User: The target is a DUF4351 domain-containing protein from an unclassified Comamonadaceae bacterium, possibly just one domain of it. Its sequence is: MTLAERSDTWAQQHQQKGEEKGGGLLLRRLLVRRFGALPSEIVAQITAATWVQLERWAERVLDAASLEEVFRP

The site spans helical residues around R29 and R33, the G36 to P39 loop, the helix beginning at S40, and a patch near L67. The starting binder is an antibody Fv, numbered sequentially along each chain: VH: QVQLQQPGAELVKPGASVKLSCKASGYTFTDSAMHWVKQRPGRGLEWIGRIDSDLGTAAYNEKFKSKATLQVDKPSSTAYMQLSSLTSEDSAVYYCARHLFDTNLAFDYWGQGTTLTVSS VL: QAVVTQESALTTSPGETVTLTCRSSTGAIGRFDSANWVQEKPDHLFTGLIGGTSNRVPGVPARFSGSLIGDKAALTITGGQTEDEAIYFCALNYNHIPVFGGGTKLTVL

Co-folded model of the target and the binder:
Amino acid sequence: MTLAERSDTWAQQHQQKGEEKGGGLLLRRLLVRRFGALPSEIVAQITAATWVQLERWAERVLDAASLEEVFRP
Amino acid sequence: QVQLQQPGAELVKPGASVKLSCKASGYTFTDSAMHWVKQRPGRGLEWIGRIDSDLGTAAYNEKFKSKATLQVDKPSSTAYMQLSSLTSEDSAVYYCARHLFDTNLAFDYWGQGTTLTVSS
Amino acid sequence: QAVVTQESALTTSPGETVTLTCRSSTGAIGRFDSANWVQEKPDHLFTGLIGGTSNRVPGVPARFSGSLIGDKAALTITGGQTEDEAIYFCALNYNHIPVFGGGTKLTVL
Repeated sequence: MTLAERSDTWAQQHQQKGEEKGGGLLLRRLLVRRFGALPSEIVAQITAATWVQLERWAERVLDAASLEEVFRP
Repeated sequence: QVQLQQPGAELVKPGASVKLSCKASGYTFTDSAMHWVKQRPGRGLEWIGRIDSDLGTAAYNEKFKSKATLQVDKPSSTAYMQLSSLTSEDSAVYYCARHLFDTNLAFDYWGQGTTLTVSS
Repeated sequence: QAVVTQESALTTSPGETVTLTCRSSTGAIGRFDSANWVQEKPDHLFTGLIGGTSNRVPGVPARFSGSLIGDKAALTITGGQTEDEAIYFCALNYNHIPVFGGGTKLTVL
């Protein structure tokens, strides 16, 4: 792996982490607006989530009847 | 410095309607929902509903769905609850309580309550 | 319809640790449920203590903590003080609707 390739990979990882943090905060706000107070465990799960998980949950928020439906496998 | 101002008392006749107010200050009103809670002596607290102060959408306790209507006025940072077809069972203290979306801390600040007396 | 049950009254002494509990008639409090705790002092003075089961409202003294113990939500006051004499309500989110318990009168002697 060249120095340039490592630099590109490092920048992509930091951008992805920034996008995951922003997406997590937005998802938390949407969930609170729909479902009211969130359990601490759900907040922690969102904070630790990958972009793929966040996107999947975000797609469910408008149609889900409960938090359990949002976070189903 | 967060304050939720409610009138201290309201006296109304059976069968009438009343609109209770809760004026918020010291924070951004549209970053929150407002909860409404009923207290009768010896009967504890009953959650009536909450309203999103930005979107104006509300969620209700099913028991109160035909009794209460929640509204907000964004320019005045004021939440309202209208109670209809009043009976003596509606005599209670009614509180507003804040829920900031970003902190996920429901009921963090409360108004002092409005004492509603329904009297013939 | 869910019923939320709390101890009606508890007595403690200054410096002692006391735990108040809150349970649902419909079953154990799961990972998708949450508890809020509020304190009522004389003249209808309500203040929030705990949200999301364990998150302290800013400005609330550190002696107040929230947790799950078994199938119940719990409020623990570590080293209780005389000013902690109050009524404590929990609200459990059942199907996204908060349901308040009957309140616990805490006496500090």

How is it modelled to sit there?

Reply: Heavy-chain aspartates pair with target R29 and R33, both chains hydrogen-bond to the loop's backbone, and the light chain covers target E41, I42 and F71. Every structure and binding outcome here comes from computation, not measurement.

User: Light-chain N36, in CDR-L1, grazes target A37. What does N36D do?

Reply: It is predicted to be beneficial and becomes the working design. The aspartate still only grazes A37, while heavy-chain D102 gains a backbone hydrogen bond to target R28. The local contacts don't explain the gain.

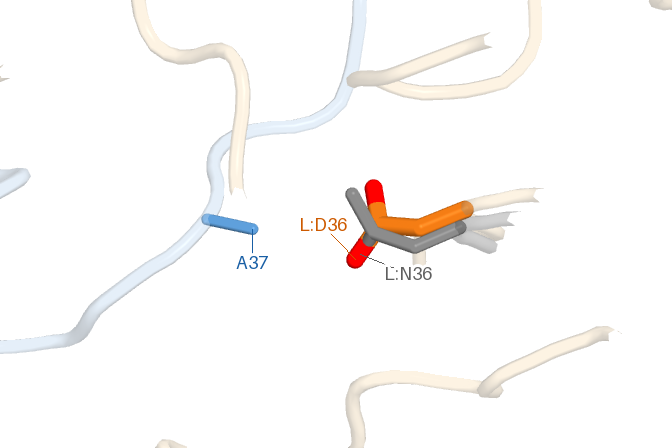
Light-chain N36D beside target A37, with the old side chain gray, the new one orange and target residues blue. In every panel, a dashed line is a polar contact in that particular model; the text counts only contacts that most of the models share.

User: What about heavy-chain D31G with light-chain F32L/G52T? D31 forms a salt bridge with target R29, F32 lies against I42, L67, E68 and F71, and G52 hydrogen-bonds to S40.

Reply: This variant is predicted to bind far more weakly, and no reliable pose emerges. Losing a charge pair, shrinking an aromatic group or crowding the glycine's position could each be responsible.

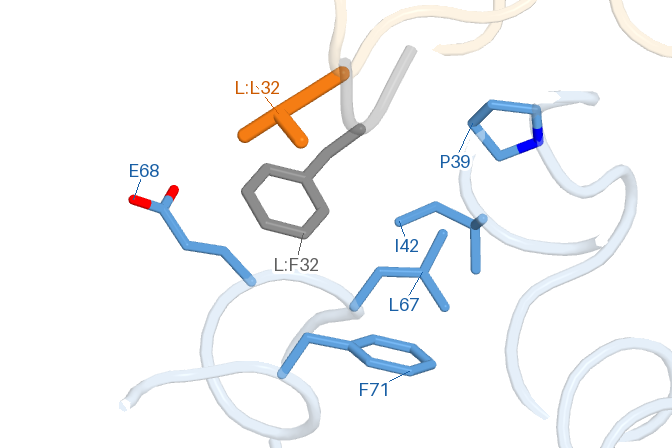
Light-chain F32L laid onto the earlier pose, with target P39, I42, L67, E68 and F71.

User: Heavy-chain D54 pairs with target R33, light-chain R31 hydrogen-bonds to Q45, and light-chain D33 brushes P39. How does heavy-chain D54N with light-chain R31K/D33V fare?

Reply: The prediction is neutral, so the working design stays. N54 loses the salt bridge, K31 rests on target E41 and I42, and V33 still brushes P39. New light-chain contacts from S34 and N93 to target F35, A37 and L38 may offset the losses.

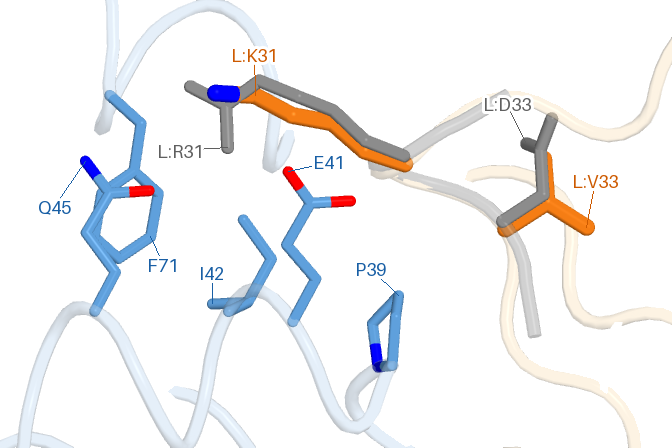
Light-chain R31K/D33V near target P39, E41, I42, Q45 and F71.

User: And heavy-chain L55Y/H99Q/F101R? L55 leans on target R33, H99 on V32, G36 and A37, and F101 on R29, V32 and R33.

Reply: Together they are predicted to be deleterious. Y55 adds a hydrogen bond to R33, but Q99 keeps only A37, and heavy-chain D31 loses its salt bridge. R101 puts positive charge beside target R33, so repulsion plausibly contributes.

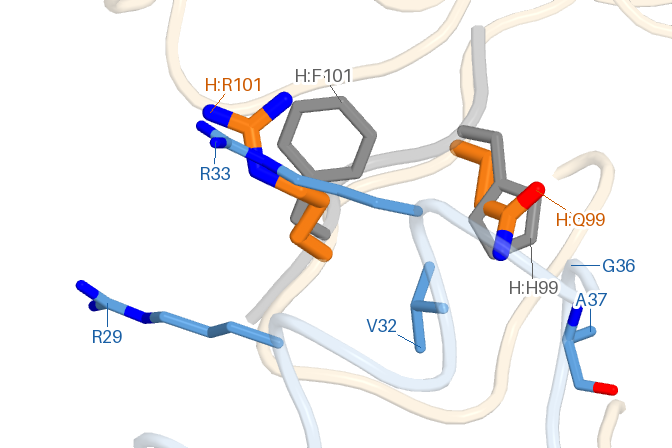
Heavy-chain H99Q/F101R with target R29, V32, R33, G36 and A37.

User: Suppose heavy-chain F101D replaces that same ring, alongside light-chain N93V/N95S, where the asparagines skim target A37 and S66 respectively?

Reply: Weaker binding is predicted. The pose shifts, D101 lies against target V32 and A37, V93 has no lasting contact, and S95 skims F35. Heavy-chain D31, D52 and D54 all lose their salt bridges. An extra acid near arginines apparently guarantees nothing, though the light-chain substitutions may share responsibility.

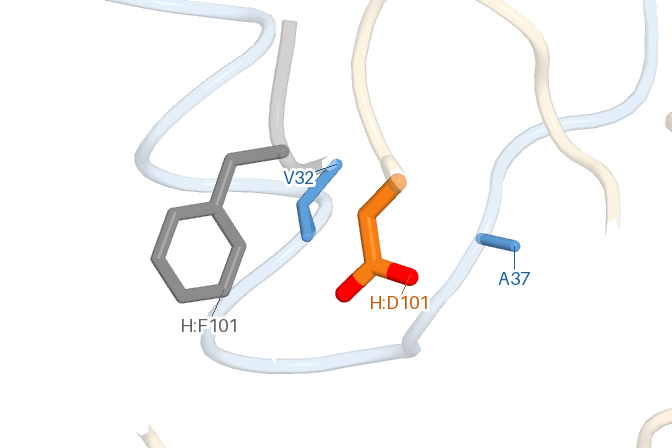
Heavy-chain F101D with target V32 and A37, the old binder laid onto the new pose.

User: Heavy-chain R50 lightly touches target R34 through G36, light-chain S54 hydrogen-bonds to S40, and light-chain N95 skims S66. What comes of heavy-chain R50G with light-chain S54D/N95D?

Reply: The combination is predicted to be deleterious. D54 keeps the bond to S40, but G50 and D95 make no stable contact, and heavy-chain N104 leaves target V32. The new acids may also be unwelcome near target E41 and E68.

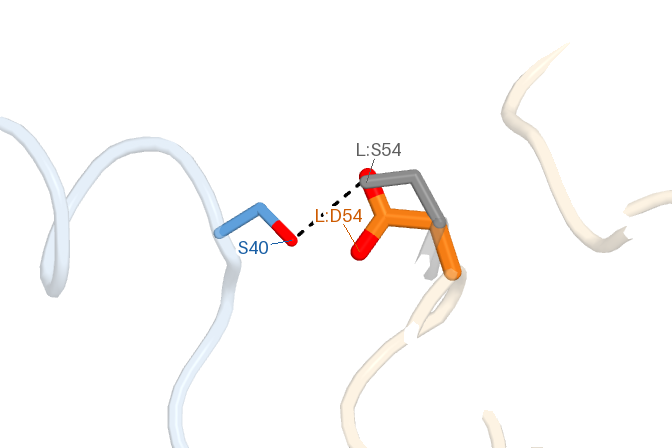
Light-chain S54D beside target S40.

User: How about heavy-chain H99F/A106S with light-chain N93Y? H99 covers target V32, G36 and A37, while the other two graze A37.

Reply: Predicted binding is about unchanged. F99 covers the same residues, and S106 and Y93 still graze A37. Histidine's polar atoms seem dispensable here.

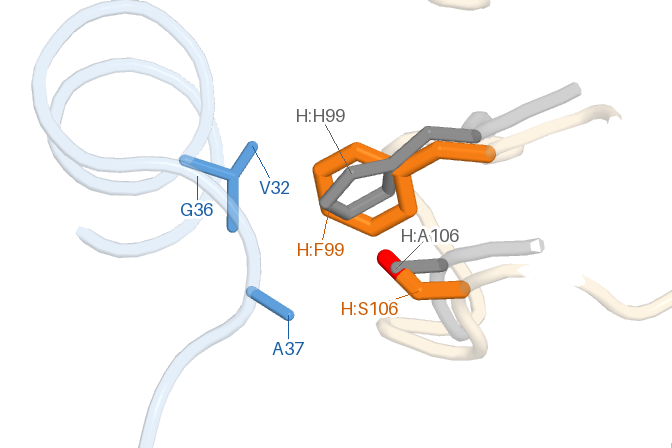
Heavy-chain H99F/A106S with target V32, G36 and A37.

User: Heavy-chain A58 has no regular target contact, light-chain D33 brushes P39, and light-chain N55 hydrogen-bonds to S40. What happens with heavy-chain A58T and light-chain D33V/N55D?

Reply: This variant is predicted to bind more tightly and becomes the working design. T58 and D55 make no stable contact, and V33 brushes P39. Elsewhere, heavy-chain D102 settles against target R29 and light-chain N93 bonds to the backbone of F35, while some hydrogen bonds to R28 and S40 disappear. The effect looks indirect, and D33V also appeared in a neutral variant, so no single substitution earns the credit.

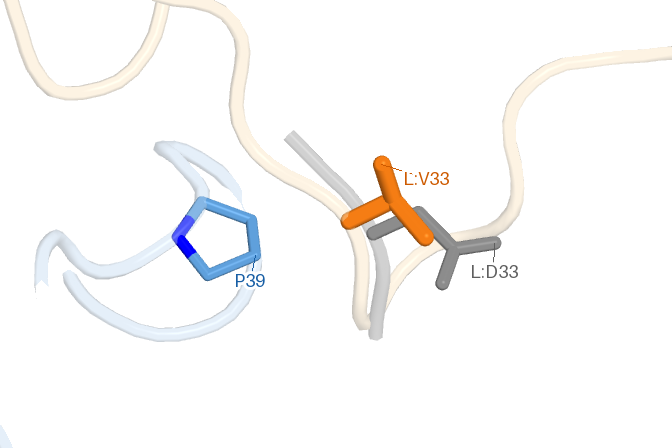
Light-chain D33V beside target P39.

User: Heavy-chain F101, in CDR-H3, now rests on target R29 and R33. What does F101L do alone?

Reply: It is predicted to be deleterious. Leucine keeps R33 but loses R29. A broad aromatic face probably spans both arginines better, which also fits the results with arginine and aspartate here.

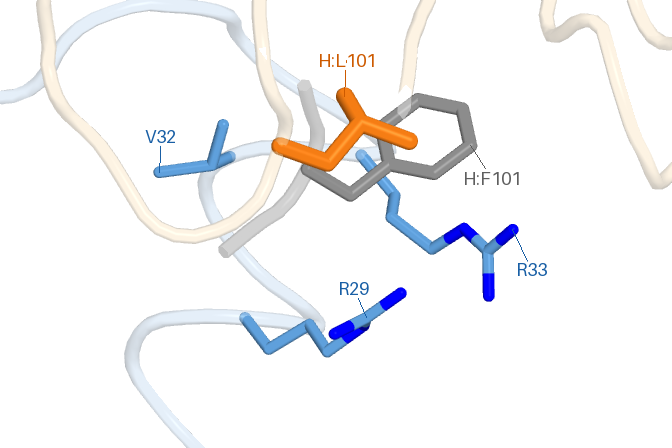
Heavy-chain F101L with target R29, V32 and R33.

User: Consider light-chain R31L/D36L/N95A. R31 pairs with target E41 and bonds to Q45, and D36 grazes A37. N95 now lies on F35 and S66 and bonds to the backbone of A65 and L67.

Reply: The variant is predicted to bind more weakly. L31 offers only nonpolar contact with E41 and I42, while L36 and A95 lose touch. Nonpolar side chains cannot replace those hydrogen bonds, which likely matters, though the individual effects are unresolved.

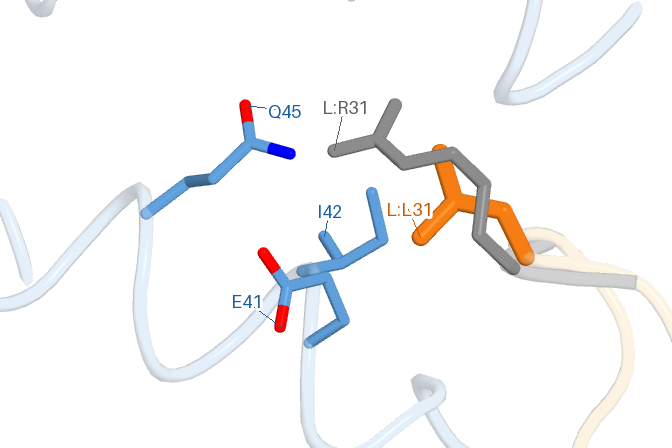
Light-chain R31L with target E41, I42 and Q45.

User: Light-chain Y94, in CDR-L3, has no consistent target contact. What about Y94H?

Reply: It is predicted to be neutral and is not kept. Histidine gains a hydrogen bond to target E68, but that may merely replace bonds to water.

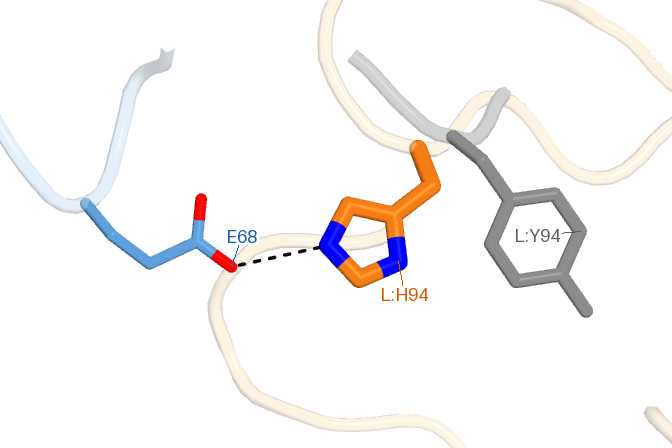
Light-chain Y94H beside target E68.

User: And light-chain S54T in CDR-L2, where the serine now just brushes target S40?

Reply: The prediction is again neutral. Threonine brushes S40 too, suggesting room for its extra methyl group but no use for it.

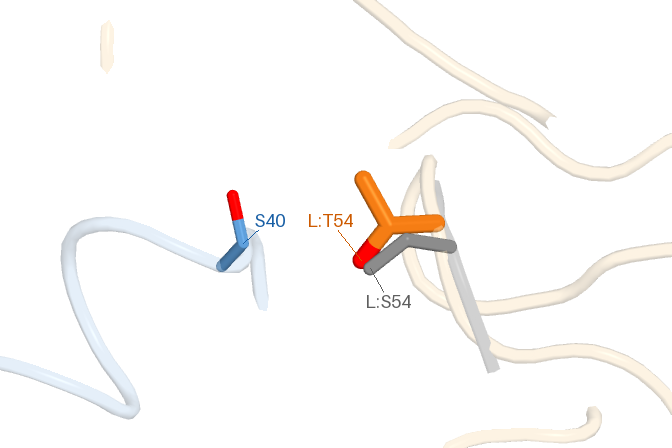
Light-chain S54T beside target S40.

User: Heavy-chain R50 bonds to the backbone of target R33, heavy-chain L100 skims V32, and light-chain R31 engages E41 and Q45. How does heavy-chain R50E/L100Y with light-chain R31N do?

Reply: Little change in binding is predicted, and the working design stands. E50 and Y100 lose contact, and N31 only skims target P39, E41 and I42. Heavy-chain F101 and T103 gain backbone hydrogen bonds to target R28, perhaps compensating. Neither binder arginine appears indispensable.

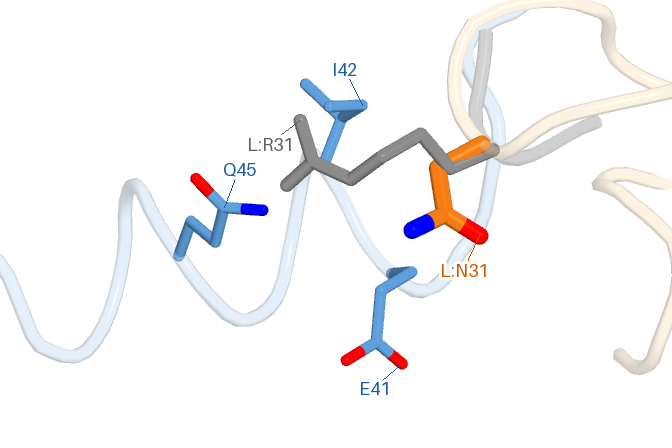
Light-chain R31N with target E41, I42 and Q45.

User: What of light-chain S34M/D36W/G52I? S34 bonds to the backbone of target A37 and touches P39, D36 grazes A37, and G52 lies near A37, L38 and S40.

Reply: These are predicted to be strongly deleterious, leaving no trustworthy pose. All three add bulk facing the target loop, so crowding is a reasonable inference. Both variants that replace G52 lose the pose, though neither isolates it.

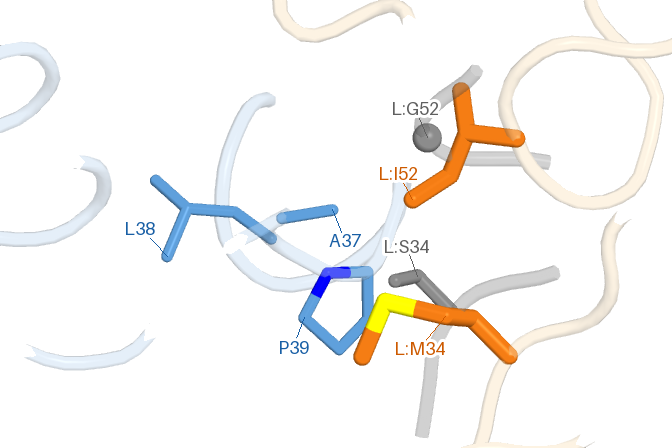
Light-chain S34M/G52I near target A37, L38 and P39.

User: Light-chain D36 still grazes target A37. What if D36N restores the original residue?

Reply: The reversal is predicted to be neutral, so D36 stays. Asparagine makes the same faint contact. The earlier gain may depend on the surrounding sequence or reflect uncertainty in the predictions.

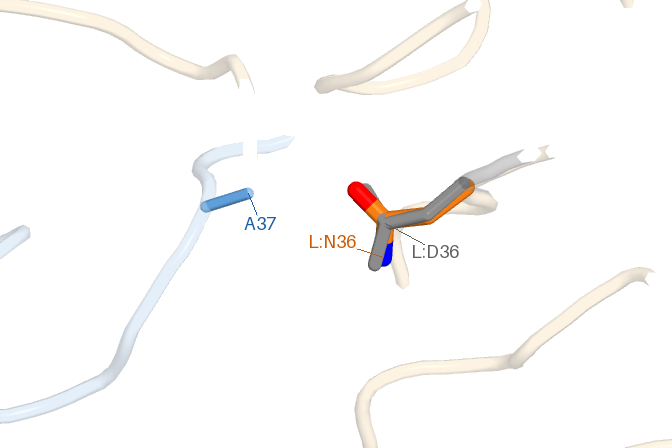
Light-chain D36N beside target A37.

User: In CDR-H3, heavy-chain T103 skims target V32, while N104 lies on A37 and L38 and bonds to the L38 backbone. What does T103R/N104G do?

Reply: The pair is predicted to bind more weakly. G104 loses that bond and most of the packing, and light-chain S34 loses its bond to A37. R103 skims target R28 and V32. A looser grip on the loop is a likely cause, although the added positive charge may contribute.

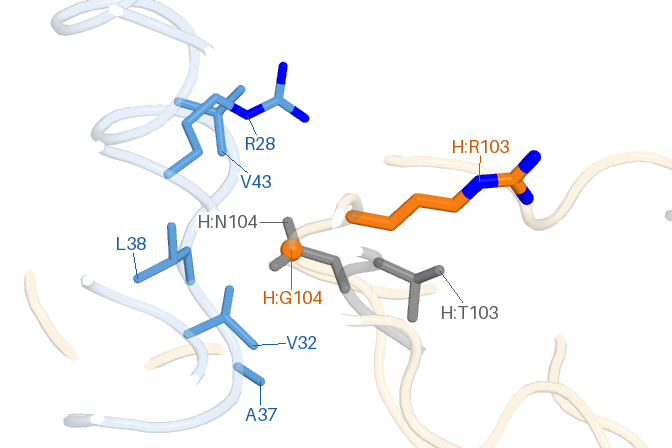
Heavy-chain T103R/N104G with target R28, V32, A37, L38 and V43.

User: Heavy-chain H99 covers target V32, G36 and A37, and light-chain H96 rests on F35, their backbones hydrogen-bonded. What about heavy-chain H99E with light-chain H96G?

Reply: Tighter binding is predicted, making this the working design. E99 trades packing for a hydrogen bond to the backbone of A37, while G96 keeps the F35 bond, which needs no side chain. The carboxylate may suit an exposed backbone amide, but the two substitutions cannot be separated.

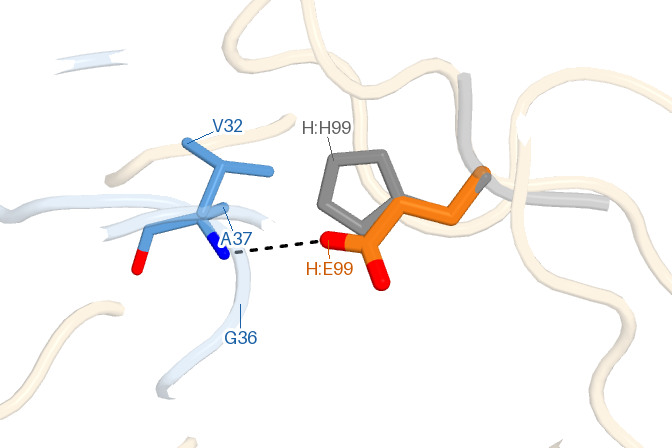
Heavy-chain H99E with target V32, G36 and A37.

User: Which design is best overall?

Reply: That one, carrying heavy-chain A58T/H99E and light-chain D33V/N36D/N55D/H96G. It has a confidently modelled interface and is predicted to bind far more tightly than the start. Its sequence is: VH: QVQLQQPGAELVKPGASVKLSCKASGYTFTDSAMHWVKQRPGRGLEWIGRIDSDLGTTAYNEKFKSKATLQVDKPSSTAYMQLSSLTSEDSAVYYCARELFDTNLAFDYWGQGTTLTVSS VL: QAVVTQESALTTSPGETVTLTCRSSTGAIGRFVSADWVQEKPDHLFTGLIGGTSDRVPGVPARFSGSLIGDKAALTITGGQTEDEAIYFCALNYNGIPVFGGGTKLTVL

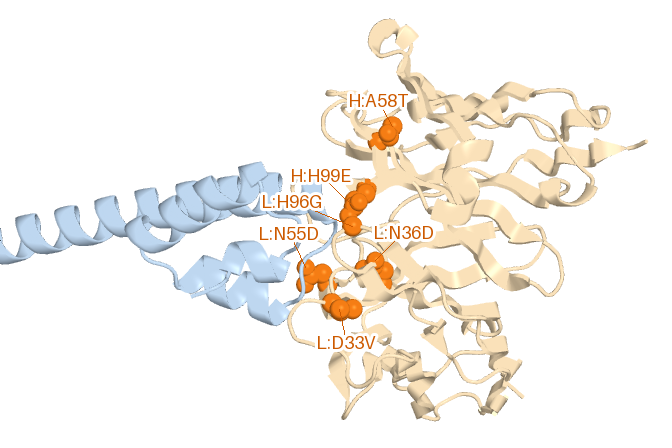
The final complex, target pale blue and binder pale orange, with side chains that differ from the start as orange spheres.

User: So what does this target want from a binder?

Reply: At target R29 and R33, the predictions favor an aromatic ring at heavy-chain F101, the clearest isolated preference, surrounded by the acids D31, D52, D54 and D102. Of those, D54 can be replaced in at least one combination.

Along target F35 to L38, they favor backbone hydrogen-bond partners: heavy-chain E99 and N104, and light-chain S34, N93 and G96. Light-chain N95 bonds to the backbone of target L67, and light-chain F32 covers the hydrophobic patch of I42, L67 and F71. Support for these comes from modelled contacts and combined substitutions, so it is less certain.

The predictions argue against bulk at light-chain S34 and G52, replacing heavy-chain F101, adding positive charge beside the target's arginines, and stripping the asparagine side chains from heavy-chain N104 or light-chain N95.